Q: What is the starting design, and how does it sit?

A: The target is small ribosomal subunit protein bS20 from Cyanothece sp.: MANIKSAIKRVEITERNRLHNKSYKSAVKTLTKKYFDAVAAYSASPSNDALQAAQTSLSAAFSKIDKAVKRGVIHRNNGARKKARLARALNRHLANAAS

The starting design is a 93-residue minibinder: SDAEFMAEVKRQIPKMAQSLTDVQATVRALAVAKKNGTPAEIQALEDRLASLINIHVDLQKYGAPGADDEDLKIVNSLWDSFLDAVREFQALQ

Computed backbone of the complex, before any changes:
Amino acid sequence: MANIKSAIKRVEITERNRLHNKSYKSAVKTLTKKYFDAVAAYSASPSNDALQAAQTSLSAAFSKIDKAVKRGVIHRNNGARKKARLARALNRHLANAAS
Amino acid sequence: SDAEFMAEVKRQIPKMAQSLTDVQATVRALAVAKKNGTPAEIQALEDRLASLINIHVDLQKYGAPGADDEDLKIVNSLWDSFLDAVREFQALQ
């Protein structure tokens, strides 16, 4: 039998979770963009400072993706796929620079 | 797949819209019953509202990954209107 107080509580929990999930997805998107911008900057003008900036941005994006997976915002397999895509972008430019 | 999920979202939008309409109508009926109704009438409407809210919350599982899609914008708008209806009910208390 339905209870109005419990139904209202479900609304509140649902909205809190929706805003929380939206915040995590937005943060992952922002950190991913910062990382790809840093990779593009390194590709255009290679330097140790530009490489370190890209590596720092990668670590920040990885950390946020891992937290999103732990909180259930992103499925574990999707998190791993996102991280692999990010790693491939930088590794592509490192391999070219080494040659 | 994302395409299959979005097709399901599109199919569910009419249910979400009808669910919101039912919630809004029940809140308005409660506003009237609190002024002119019996305790039994008020309780019956609150029981109905609880059931409708639970249905609407269950439908929110089709809420939005990737908020730029037009159908997902509709789902988010329906949810915001639903929250407004719930706030209207709470103001009656």

Its second and third helices lie along the target's first helix. Binder L49, A50 and F89 surround target I4, V57 and F82 meet target V11, and W79 covers target T14, E15 and R18. Nothing is measured in a lab: structures and outcomes alike are computed.

Q: In the first trial, what does N54F+P65L+G66S+D80E do to affinity?

A: It raises predicted affinity greatly, making this the current lead. Binder F54 trades a hydrogen bond to target R10 for packing against S6, A7 and R10. L65 settles onto the target's G72–H75 loop, bonding backbone to backbone with H75, which proline, lacking an amide hydrogen, may have prevented. S66 grazes the target, and E80 keeps the salt bridge to target R18. No mutation earns sole credit.

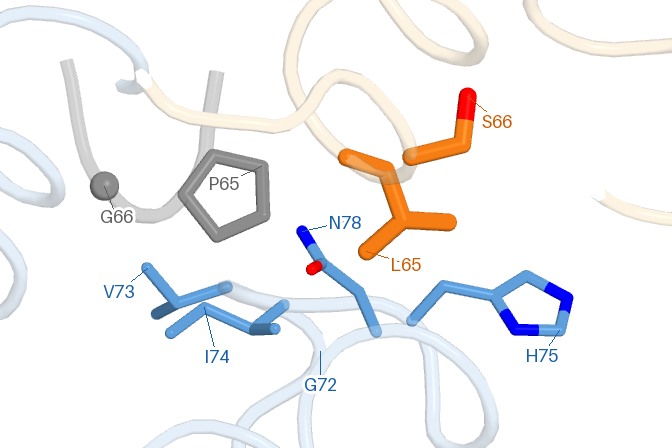
P65L+G66S beside target G72–H75 and N78, with old side chains gray, new ones orange and target residues blue. Here and below, any dashes link polar atoms that lie close in one sampled model; the text follows the consensus of the predictions, so the two can differ.

Q: Does L49R+L65R outperform the current lead?

A: No, it is predicted to do far worse, with no reliable pose. The leucines covered target I4 and the G72–H75 loop; arginines plausibly suit neither those patches nor such a positively charged target.

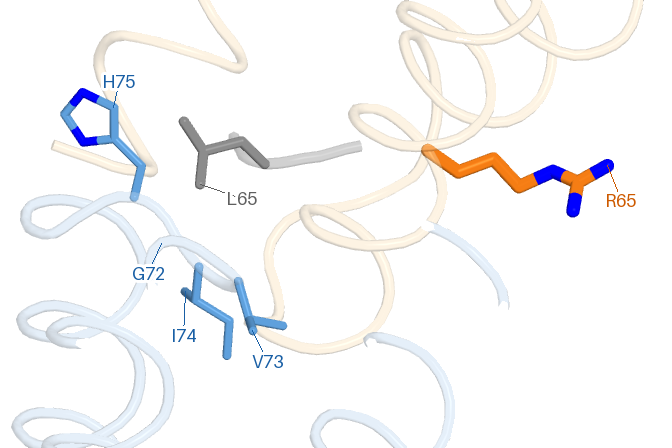
L65R overlaid on the earlier pose, beside target G72–H75.

Q: Should I expect L65K+L72I to boost binding?

A: No, expect a decline. Binder K65 loses the loop packing and backbone bond, while I72 gives up leucine's contact with target K25. Again, positive charge at 65 looks unsuitable.

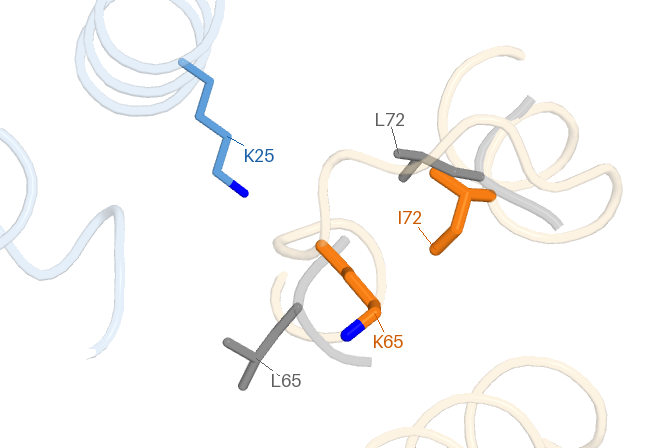
L65K+L72I near target K25.

Q: What's the verdict on D2G+N76Q?

A: Unfavourable, with weaker predicted binding. Binder position 76 skims target R18 either way, so the likelier cause is losing D2's salt bridge to target R81.

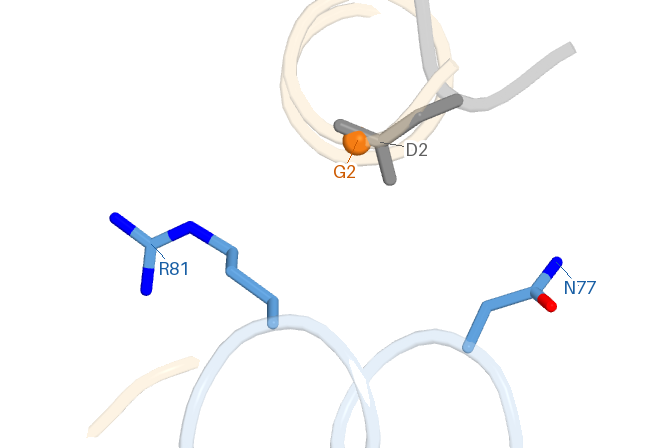
D2G near target N77 and R81.

Q: Does L49V+A64L+S66N+L72V damage binding?

A: It does; modelled binding suffers badly. The shorter valines no longer reach target I4 and K25. Binder L64 meets target R18 but loses the backbone hydrogen bond to K25, and N66 remains peripheral. Several losses may add up.

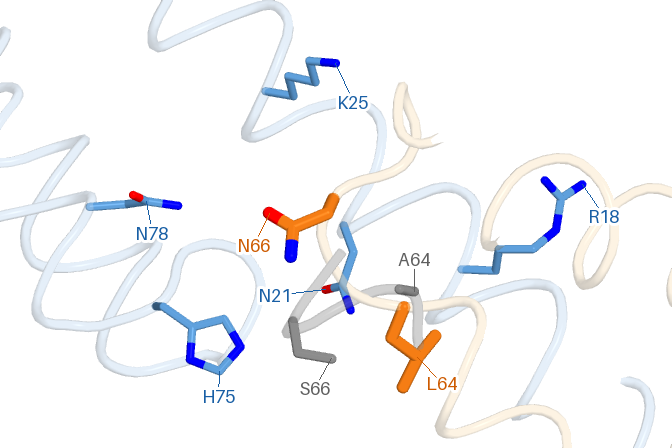
A64L+S66N among target R18, K25, H75 and N78.

Q: How would binding shift with F54P+E80V+F82R+Q90K?

A: It would likely weaken sharply. Proline loses most of F54's packing and may distort the binder's second helix. V80 drops the salt bridge to target R18, and R82 leaves target V11. A new bridge from K90 to target E12 evidently cannot compensate.

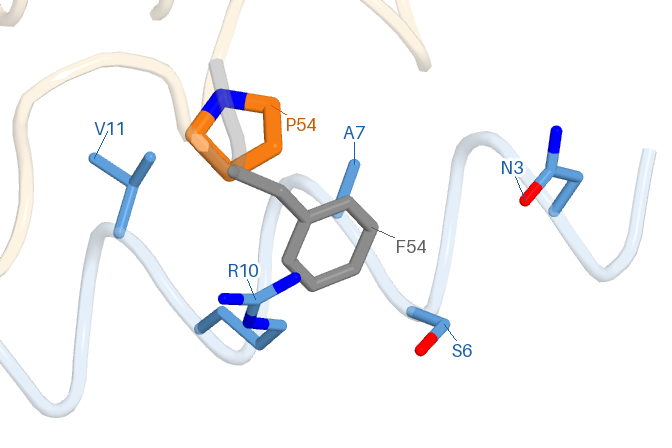
F54P facing target S6, A7 and R10.

Q: What does G63L+L72E do to affinity?

A: It raises predicted affinity, and both mutations carry forward into the current lead. Binder E72 replaces packing on target K25 with salt bridges to K25 and K29, and D68 now pairs with target R81. Charge matching is the likely explanation, though L63, which makes no lasting target contact, could help indirectly.

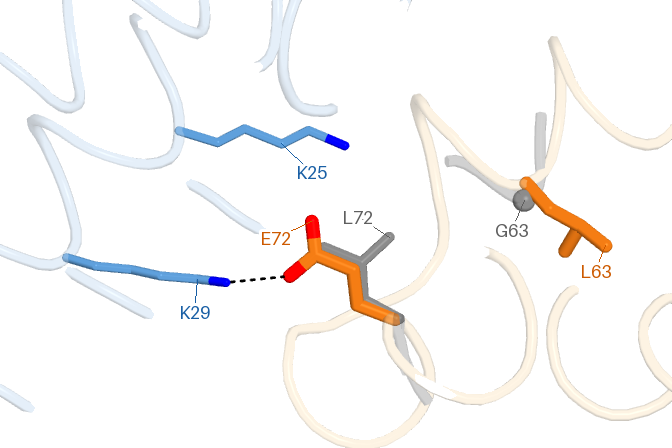
G63L+L72E with target K25 and K29.

Q: Does A50V+L65Y+L83N+F89L outperform the current lead?

A: No, predicted performance is on par. Binder Y65 preserves the loop packing and backbone bond, V50 adds target A7, and L89 still covers target I4 and I8. N83 loosens the contact with target E15. The hydrophobic replacements seem to do their predecessors' jobs.

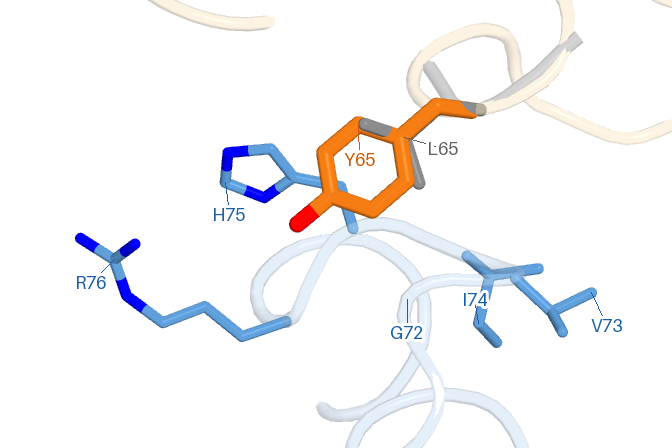
L65Y against target G72–R76.

Q: Should I expect F5Y+V57L+S66A+N76K to boost binding?

A: No, expect a decline. Binder Y5 and L57 keep the same partners, but A66 loses the backbone hydrogen bond to target N78, and K76 drifts from target R18. These modest changes leave the cause unclear.

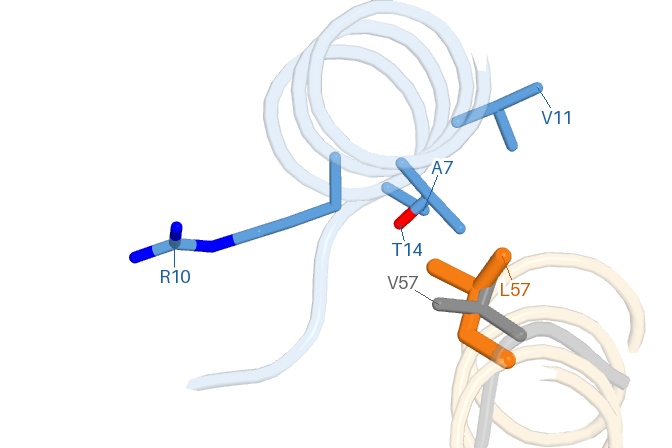
V57L facing target A7, R10, V11 and T14.

Q: What's the verdict on F54E+A64Y+S66D+D68W?

A: Strongly unfavourable for predicted binding, and the pose shifts. Binder E54 and D66 form salt bridges to target R10 and K82, while Y64 and W68 find new packing. But F54's broader coverage goes, along with the bridges from D2 and D68 to target R81. The added bulk may force the move.

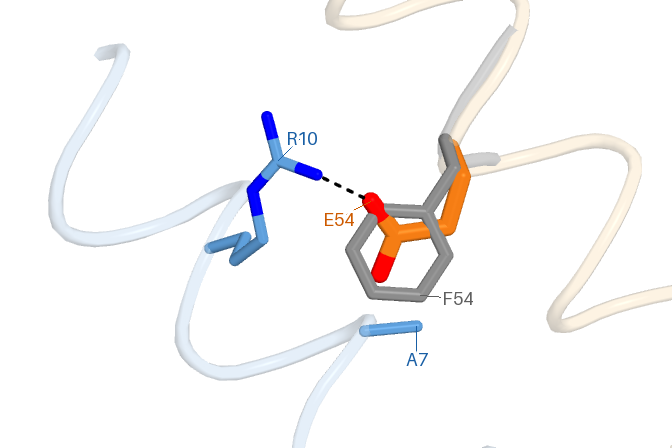
F54E near target A7 and R10.

Q: Does F54L+A64G damage binding?

A: It doesn't; modelled binding is stable. Binder L54 retains target A2, A7 and R10, losing only S6. G64 keeps the backbone bond to target K25, which needs no side chain.

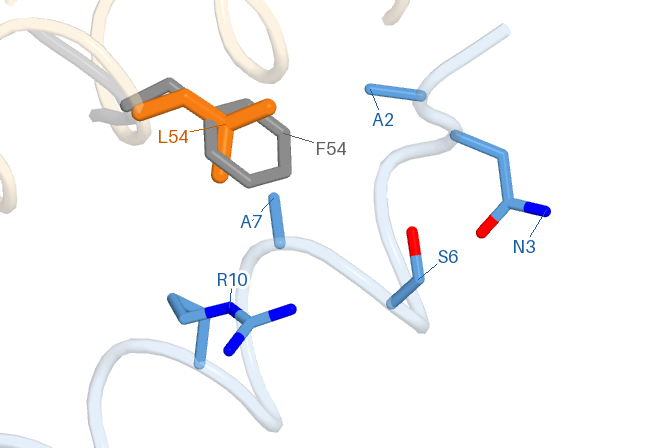
F54L beside target A2, S6, A7 and R10.

Q: How would binding shift with D2E+F5Q+F54L+E80F?

A: It would probably not shift. Binder E2 preserves the bridge to target R81, and Q5 hydrogen-bonds to target H75, N77 and N78, perhaps making up for the lost ring. L54 packs much as phenylalanine does, and F80 rests against target R18 in place of a salt bridge.

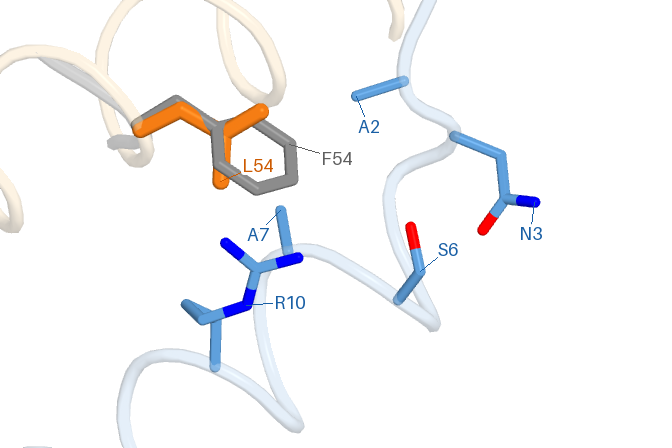
F54L facing target A2, N3, S6, A7 and R10.

Q: What does F54I+A64P do to affinity?

A: It lowers predicted affinity greatly. Binder I54 covers only target A7 and R10, and P64 loses the backbone bond to target K25. Proline may disturb the helix end that presents L65, though either mutation could contribute.

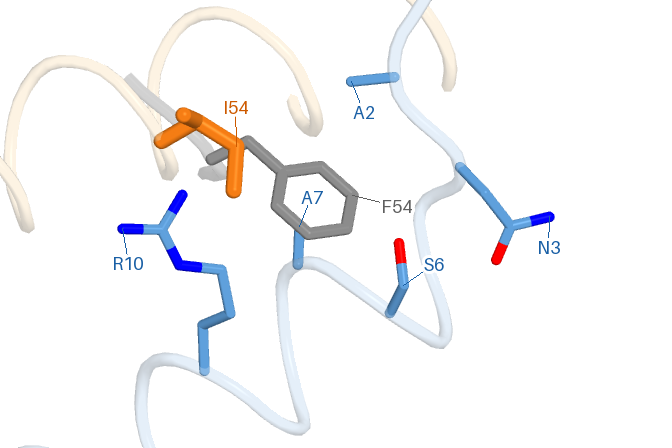
F54I near target A2, S6, A7 and R10.

Q: Does F5T+E72Q outperform the current lead?

A: No, it is predicted to underperform. Binder T5 only brushes target H75 and N77, and neutral Q72 forfeits both lysine salt bridges. That fits a role for charge at 72 without isolating it.

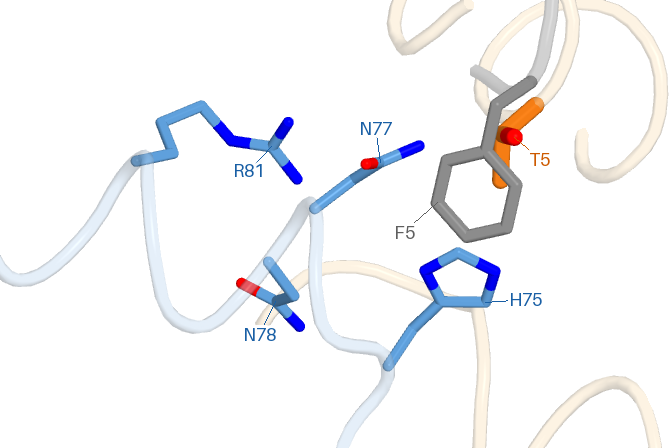
F5T near target H75, N77, N78 and R81.

Q: Should I expect Q60M+L65I to boost binding?

A: No, expect little change. Binder I65 keeps the loop packing and backbone bond, adding a hydrogen bond to target N78. M60 leans on target R18, without evident benefit.

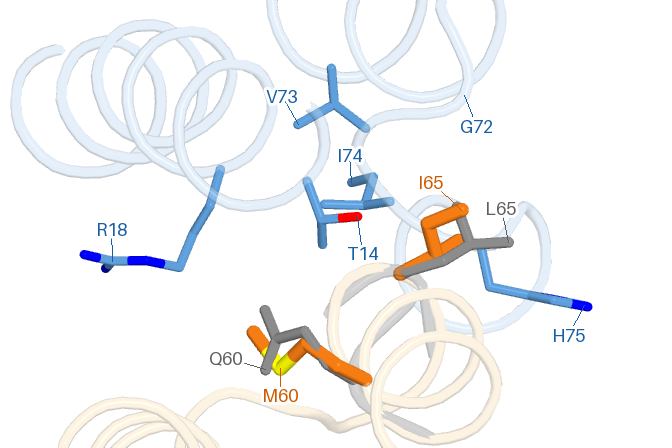
Q60M+L65I with target T14, R18 and G72–H75.

Q: What's the verdict on F54N+H56M?

A: Neutral, with predicted binding about the same. Binder N54 restores the original hydrogen bond to target R10, and D58 regains its bridge there. Position 56 stays off the interface. This suggests F54 is dispensable and may not have driven the first trial's gain.

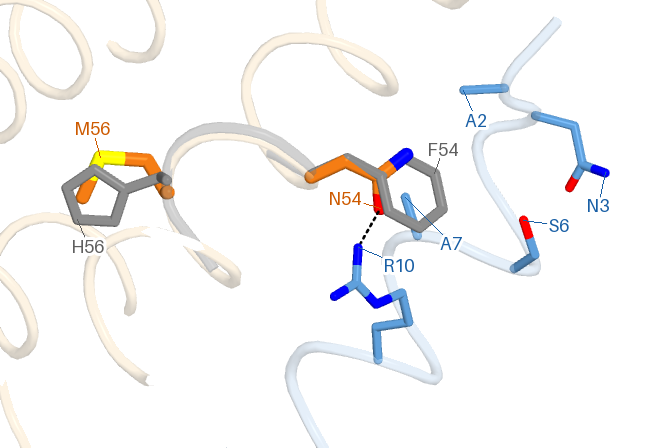
F54N+H56M with target A2, S6, A7 and R10.

Q: Which design is best overall?

A: The one carrying N54F+G63L+P65L+G66S+L72E+D80E, predicted to bind far better than the start, with a confidently modelled interface: SDAEFMAEVKRQIPKMAQSLTDVQATVRALAVAKKNGTPAEIQALEDRLASLIFIHVDLQKYLALSADDEDEKIVNSLWESFLDAVREFQALQ

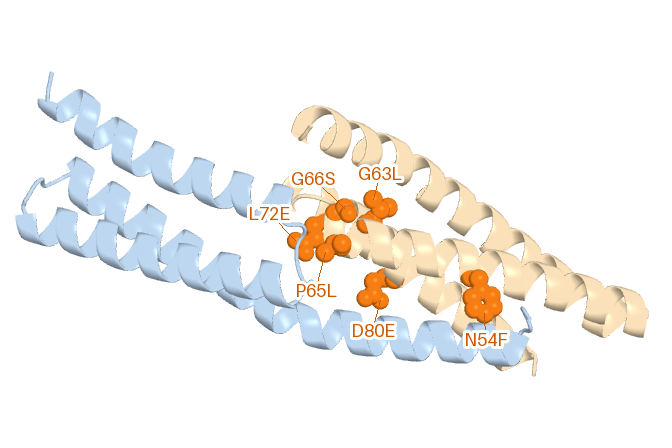
The final complex, with the target pale blue, the binder pale orange and side chains that differ from the start as orange spheres.

Q: What does this target want from a binder?

A: The predictions favor hydrophobic coverage of its first helix: binder L49, A50 and F89 around target I4, V57 and F82 on V11, and W79 across V11 to R18. At the target's G72–H75 loop, they favor leucine, isoleucine or tyrosine at binder 65, with a backbone bond to H75, beside a small residue at 64.

They also favor acidic side chains at binder 2, facing target R81, and 72, facing K25 and K29. Binder 54 accommodates phenylalanine, leucine or asparagine, and 5 accommodates phenylalanine or glutamine.

They disfavor positive charge at binder 49, 65 and 82, proline at 54 or 64, bulk at 64, and valine at 49 or 72. Every trial combines mutations, so these preferences remain inferences.